Nanobody designs against a YlbF family regulator

The surface covered by this nanobody was a helical face of a YlbF family regulator from Eubacteriales, where leucine, phenylalanine and methionine side chains lay among polar and charged ones. All structures and effects on binding described here were predicted by computation, and none was measured.

Target sequence: MSALDKAFEMCIELGKIVAQTEEYKRFKESEYKLLHDEEARSLIENLQVLQMENQKKKLAGLEPTKEEEDKLKDMEKLALQNPLVKVSHYSNTKFHELMKTISSKIKEGITSCEK

Starting nanobody: QVQLVESGGGSVQAGGSLRLSCAASGNISSFNAVGWFRQAPGKEREGVAALNTEYGFTYYADSVKGRFTVSLDNAKNTVYLQMNSLKPEDTALYYCAASTWYLLLGRPRPLFYSYWGQGTQVTVSA

Backbone model:
């Protein structure tokens, strides 16, 4: 078995361990809760409609009015105040930070061999 | 203020190929996830292919694995979807989408994407 084959196998095992972390579990749990909460879904879906309408205007060579821009900003603020939206965003951020730390540890291993 | 504009849709016979492009007006590398969704008549919008911009993790729906390839060209601010061996069930309106915060690891959900294109129609004849 080559060193490269061994490295790939170790990466798969690392992934299995990552799937057992609280960061991963909270990330997946928050995703599930957000997807199954009608109030949170409605807020985000309404936001998406406003975003698409403004995009259509811009593609037609127009700019959204100040009222349209303010409505979008207000809807963004309202969606971000929803507890499940907040938790999902936070959990995504924490899991992303974990993945960055893993990348940093791999780099540390590589550079430890340069002495 | 990012705009996403899809192109490359059209009509094709079963077995044919199409390449969809999604041009971004802003810096597409600022997104954590970019990808393609589709919606067939009477169905909900579903994730087809997507990628994580930092780590290159990709997702493909089981129905398109081996036939579709998603790719990103940061220099051109463009996401591509190469669609080969097209089937009638691939007929749908295809949307490009992006998220600034969602870390793509598994199946992309429309709910997590804040930036959407208008869609481009793909029609596959038997």
């Amino acid at each position: 078995m080559s060193a490269l084959d061994k490295a790939f196998e170790m990466c798969i095992e690392l992934g299995k361990i990552v799937a057992q972390t609280e960061e991963y579990k909270r990330f997946k749990e928050s995703e599930y809760k957000l997807l199954h909460d009608e109030e949170a879904r409605s807020l985000i879906e309404n936001l998406q409609v406003l975003q698409m309408e403004n995009q259509k205007k811009k593609l037609a060579g127009l700019e959204p009015t100040k009222e349209e821009e303010d409505k979008l900003k207000d809807m963004e603020k309202l969606a971000l105040q929803n507890p499940l939206v907040k938790v999902s965003h936070y959990s995504n951020t924490k899991f992303h930070e974990l993945m960055k730390t893993i990348s940093s540890k791999i780099k540390e291993g590589i550079t430890s061999c340069e002495k | 203020q990012v705009q996403l504009v899809e192109s490359g849709g059209g009509s094709v016979q079963a077995g044919g190929s199409l390449r969809l492009s999604c041009a971004a007006s802003g810096n597409i590398s600022s997104f954590n996830a970019v990808g393609w969704f589709r919606q067939a008549p009477g169905k909900e919008r579903e994730g087809v292919a997507a990628l994580n911009t930092e780590y290159g993790f990709t997702y493909y729906a089981d129905s398109v694995k081996g036939r579709f390839t998603v790719s990103l060209d940061n220099a051109k601010n463009t996401v591509y979807l190469q669609m080969n061996s097209l089937k009638p069930e691939d007929t749908a309106l295809y949307y490009c989408a992006a998220s600034t915060w969602y870390l793509l690891l598994g199946r992309p959900r429309p709910l997590f994407y804040s930036y959407w294109g208008q869609g481009t129609q793909v029609t596959v004849s038997a």

Residues are numbered sequentially along each chain, without an antibody numbering scheme. At the start, the binder's CDR3 loop reached across target residues from Y24 to Q48 and from S88 to H96. CDR2 met target H96, M99 and K100, and the framework rested on the target between M52 and L59. Each design was made from the incumbent, the best design up to that point.

Y102H, in CDR3, was predicted to strengthen binding and gave a new incumbent. The tyrosine had only grazed target F27, E31 and N92. The histidine packed against target T93 and H96, hydrogen-bonded to T93 and made a backbone hydrogen bond to N92. Binder E54 and L103 also gained packing on target H96 and M99, respectively, although binder L105 left target Y24. The smaller polar ring may have settled more easily against this polar stretch of helix.

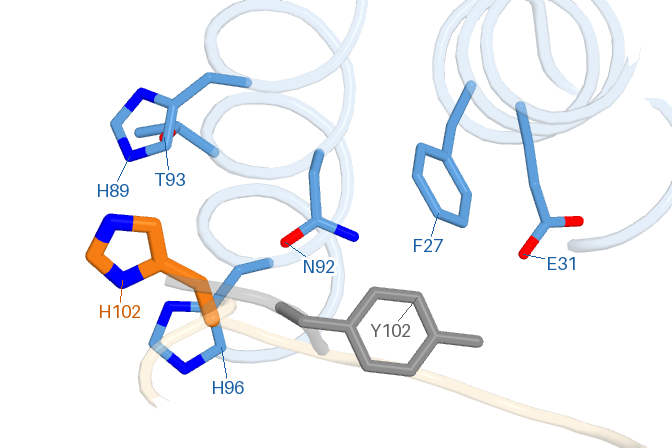
Y102H, with the old side chain in gray, the new one in orange, and target F27, E31, H89, N92, T93 and H96 in blue. Only one of the repeated predictions is pictured each time, with dashes for its possible hydrogen bonds; the discussion ignores those that don't recur across predictions.

With L104V/L105R/Y113R, all in CDR3, predicted affinity was far lower, and the edits were dropped. In the incumbent, L104 had hardly met the target, L105 had lain against target F95, and Y113 had made a backbone hydrogen bond to target Q48. The new design could not be placed reliably. A charge beside the aromatic F95 was one possible cause, but the three edits could not be separated.

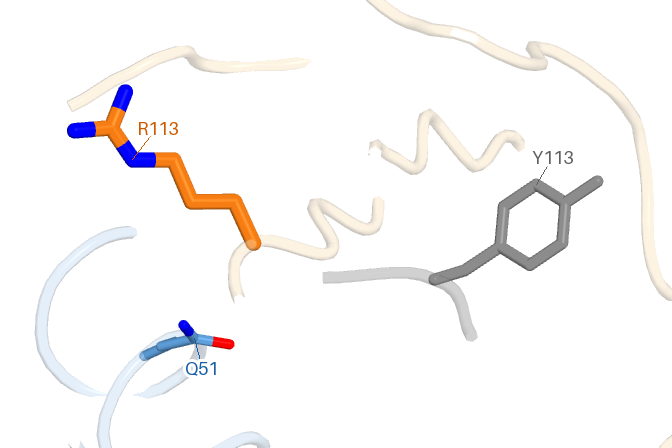
Y113R near target Q51, with the variant laid onto the earlier design's pose.

The CDR3 edit P110F scored below the incumbent, so the proline stayed. Phenylalanine kept the backbone hydrogen bond to target Q48 and added packing on E45 and Q48. Elsewhere, however, binder E54, H102 and L103 lost their packing on target H96, T93 and M99, respectively. Proline restricts the backbone, and replacing it may have shifted the loop at a cost greater than the local gain.

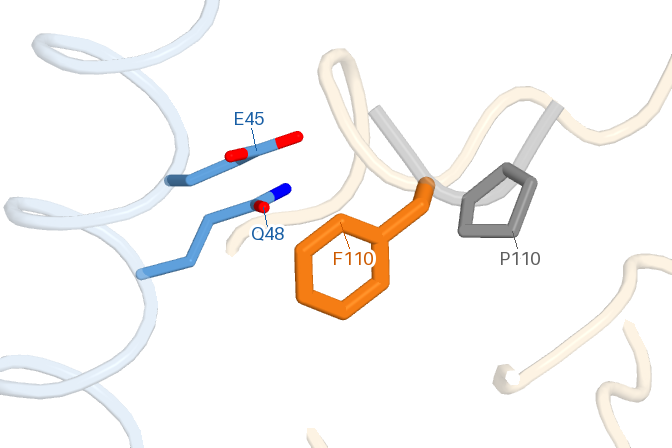
P110F beside target E45 and Q48.

Y113V was predicted to weaken binding sharply and was set aside. No dependable model of the complex emerged. The tyrosine's bond to target Q48 had been a backbone one, which valine could in principle also make, so the contacts did not explain the loss.

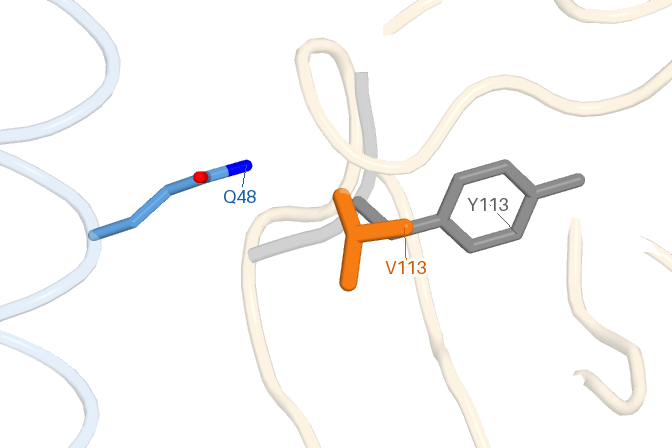
Y113V and target Q48.

F57D/Y113G, spanning CDR2 and CDR3, was expected to be a much weaker binder and was not kept. Binder F57 had brushed target M99, while Y113 had held the backbone bond to target Q48. The position of the edited nanobody was uncertain. Aspartate is a poor partner for methionine and glycine makes a loop more flexible, but neither edit could be blamed individually.

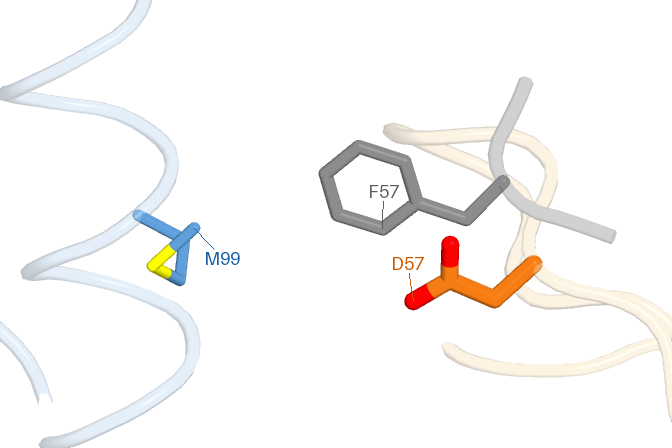
F57D next to target M99.

Y55F/L103F was predicted to boost binding, and this design became the incumbent. In CDR2, Y55 had by then been making only light contact, whereas F55 packed against target M99 and K100. In CDR3, F103 kept the leucine's backbone hydrogen bond to target N92 and its packing on F95, H96 and M99. Binder L105 regained target Y24, while binder H102 lost its backbone bond to target N92 and its packing on T93 and H96. Nonpolar rings plausibly suited the surface around M99, though the gain belonged to the pair of edits.

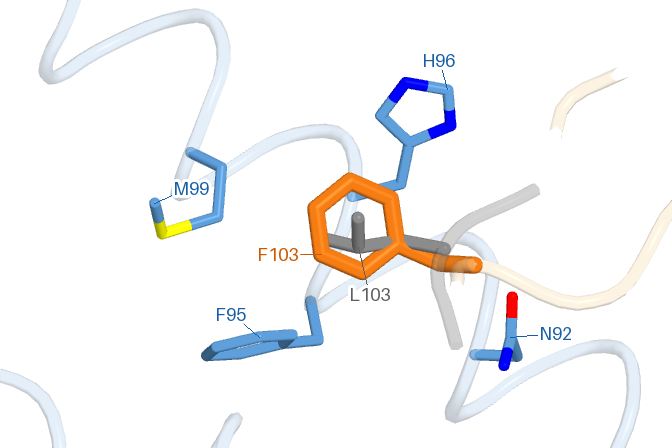
L103F among target N92, F95, H96 and M99.

The CDR3 combination L105A/P110H/L111D scored far below the incumbent and was discarded. Binder L105 had covered target Y24, F27 and F95, and binder L111 had nestled among target L35, R41, I44 and E45. Both P110 and L111 had made backbone hydrogen bonds to target Q48. No credible bound arrangement was found afterward. Shortening one leucine and replacing the other with an acid probably removed hydrophobic packing at two sites, and losing the proline may have added to the damage.

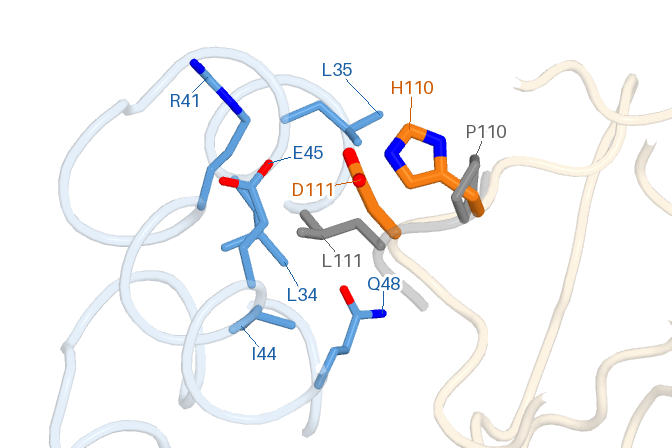
L111D and P110H, overlaid on the earlier design's pose, with target L34, L35, R41, I44, E45 and Q48.

For F103R/L111F/Y113R, also in CDR3, predicted affinity was much lower, and the incumbent stood. The edits altered the ring lying on target F95, H96 and M99, the leucine beside target L35 and I44, and a residue bonded to target Q48. Without a trustworthy model of the complex, the effect of the added charges could not be told from that of the added bulk.

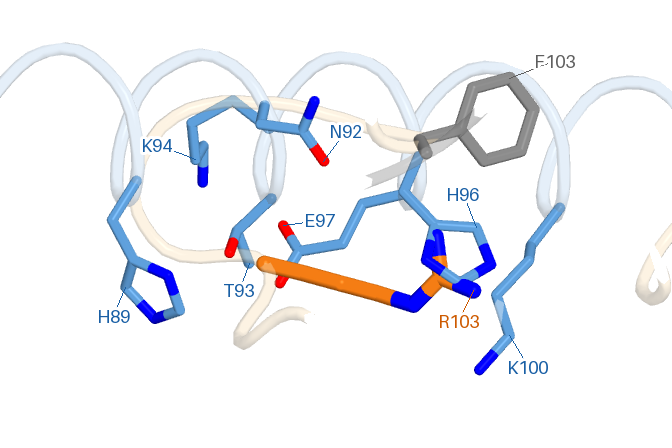
F103R, superimposed on the earlier design's pose, with target residues including N92, T93, H96 and E97.

W101R/Y113N was predicted to diminish binding greatly and went no further. In the incumbent's CDR3, W101 had rested on target H89 and Y113 had kept its backbone bond to target Q48. The new design had no well-defined position on the target. Loss of the broad tryptophan ring may have mattered, but that edit was not tested alone.

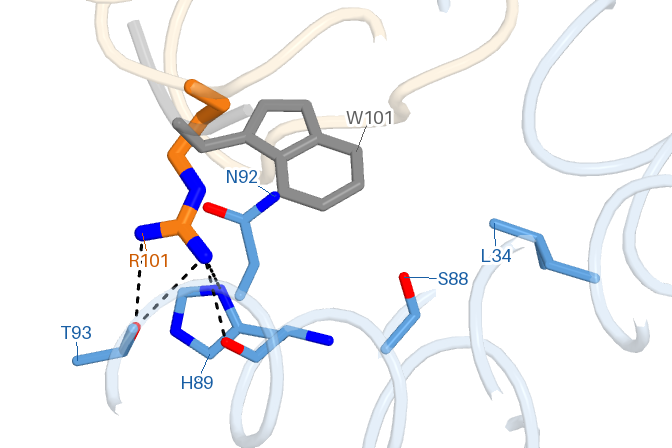
W101R with target L34, S88, H89, N92 and T93.

N32G/L105F/F112W was expected to be a weaker binder and was passed over. In CDR1, N32 had skimmed target H96, and glycine made no consistent contact. In CDR3, F105 reached only target F27, where leucine had also reached Y24 and F95. Binder W112 covered the same target residues as F112, namely E31, L34 and L35, while its neighbor L111 lost target L35. The larger rings thus found no new partners and may have crowded the loop.

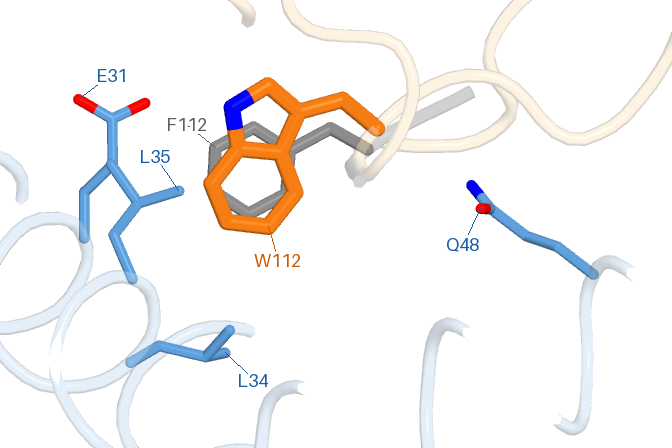
F112W with target E31, L34, L35 and Q48.

F103R on its own was predicted to weaken binding, so F103 remained. Arginine formed a salt bridge with target E31 and a hydrogen bond to N92, but gave up the packing on F95, H96 and M99. Binder H102 gained packing on target N92, T93 and H96, while binder L105 and L111 lost target Y24 and L35, respectively. The new polar bonds apparently did not repay the lost hydrophobic contact.

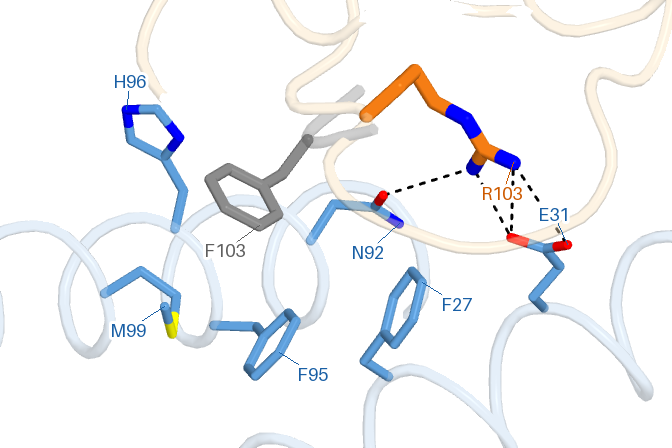
F103R among target F27, E31, N92, F95, H96 and M99.

The CDR2 edit F55S left predicted affinity far lower and was rejected. The ring had lain against target M99 and K100, and with serine the complex could not be modeled with confidence. Serine was probably too small and polar to cover the methionine and the hydrocarbon part of the lysine.

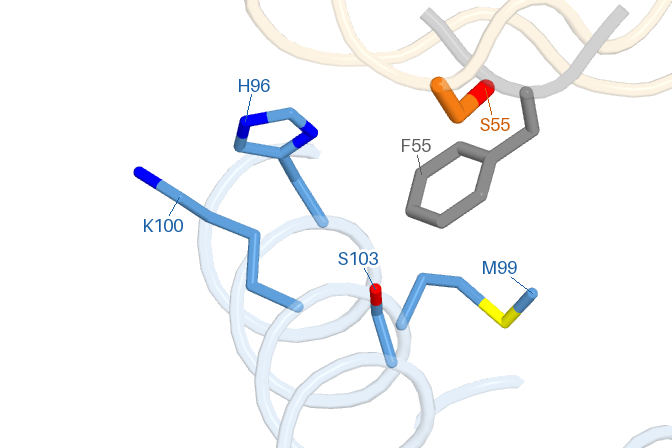
F55S near target H96, M99, K100 and S103.

H102Y/F112L scored above the incumbent and replaced it, undoing the earlier histidine edit. Binder H102 had by then been hydrogen-bonded to target E31, and the restored tyrosine only lightly touched E31 and N92. Binder L112 kept target E31 but no longer reached L34 or L35, and binder L105 lost target Y24 and F95. In return, binder F103 gained target F27 and binder W101 hydrogen-bonded to target H89. In the framework, Y95 gained target M52 as Q3 lost target L59. Since both edited residues made less contact, the benefit may have come from resettling of the wider interface.

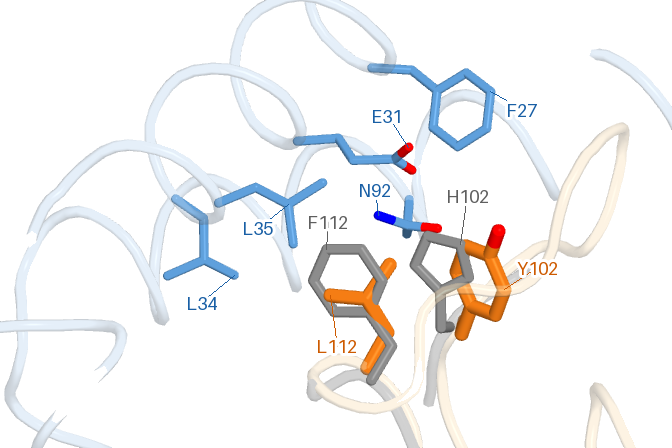
F112L and H102Y with target F27, E31, L34, L35 and N92.

R109K/Y113V/S114T was predicted to strengthen binding, and all three CDR3 edits were carried forward. Their own contacts were unchanged: K109 lay on target L35, V113 made the backbone bond to target Q48, and T114 grazed target Q51. Binder Y102 gained packing and a hydrogen bond with target E31, and binder L105 gained target F27, while the recently added contacts of binder Y95 and W101 disappeared. Y113V alone had fared very badly in an earlier incumbent, so its effect seemed to depend on the surrounding sequence.

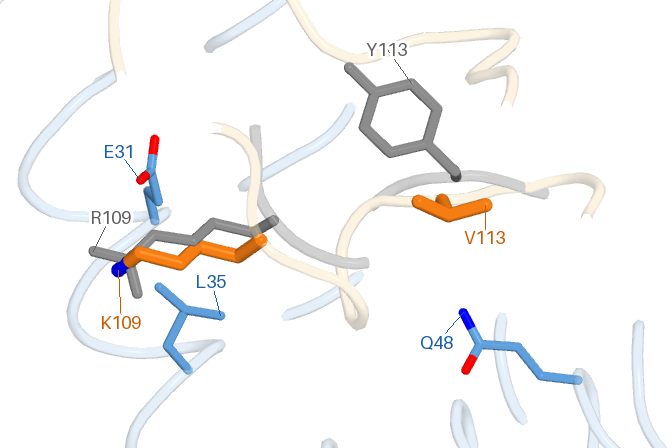
R109K and Y113V with target E31, L35 and Q48.

The design carrying L111I in CDR3 was expected to be a far weaker binder, and the leucine was retained. It had fitted among target L34, L35, R41, I44 and E45, whereas the isoleucine design could not be positioned with any certainty. The two side chains are equal in size and similarly hydrophobic, which suggested that isoleucine's branch next to the backbone suited the site or the loop poorly.

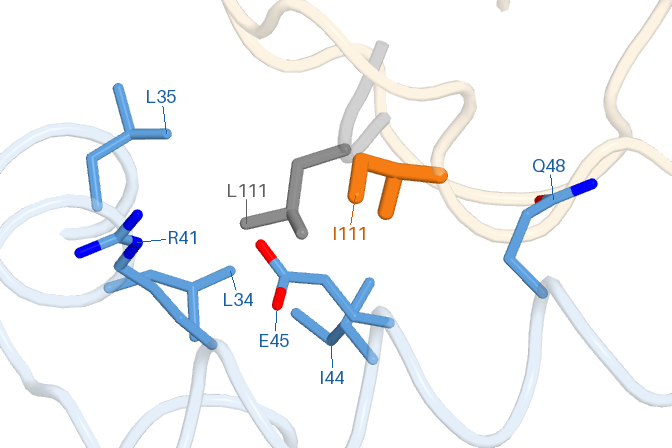
L111I among target L34, L35, R41, I44, E45 and Q48.

The best design overall carried Y55F/L103F/R109K/F112L/Y113V/S114T. Its predicted affinity was far higher than that of the starting nanobody, and its interface was modeled with confidence.

Final nanobody: QVQLVESGGGSVQAGGSLRLSCAASGNISSFNAVGWFRQAPGKEREGVAALNTEFGFTYYADSVKGRFTVSLDNAKNTVYLQMNSLKPEDTALYYCAASTWYFLLGRPKPLLVTYWGQGTQVTVSA

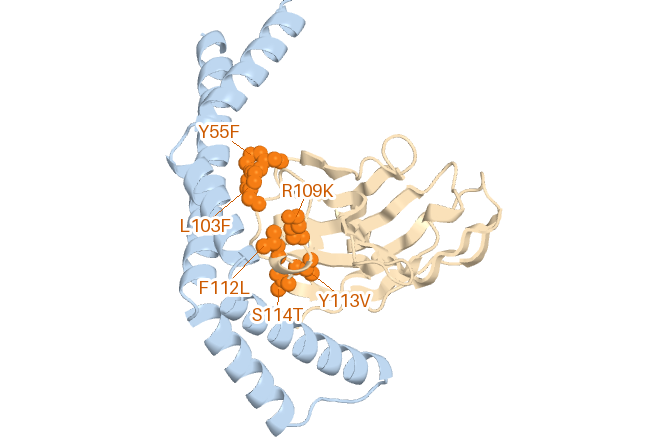
The whole final complex, with the target in pale blue, the binder in pale orange and the side chains that differ from the start as orange spheres.

Taken together, the predictions favored nonpolar rings on the target surface around M99, with binder F55 against target M99 and K100, and binder F103 against target F27, F95, H96 and M99. They also favored leucine at binder 111, in the site lined by target L34, L35 and I44, and proline at binder 110, which, like position 113, made a backbone hydrogen bond to target Q48. Around these, the best design placed W101 on target S88, H89 and N92, L105 on target F27 and F95, and Y102 and L112 on target E31, though the support for these choices came from combined edits. The preferred residues at binder 102 and 113 appeared to depend on context. In the binder, the predictions argued against serine at 55, arginine at 103 even with a salt bridge, phenylalanine at 110 despite its added packing, and a change at 111 as small as leucine to isoleucine.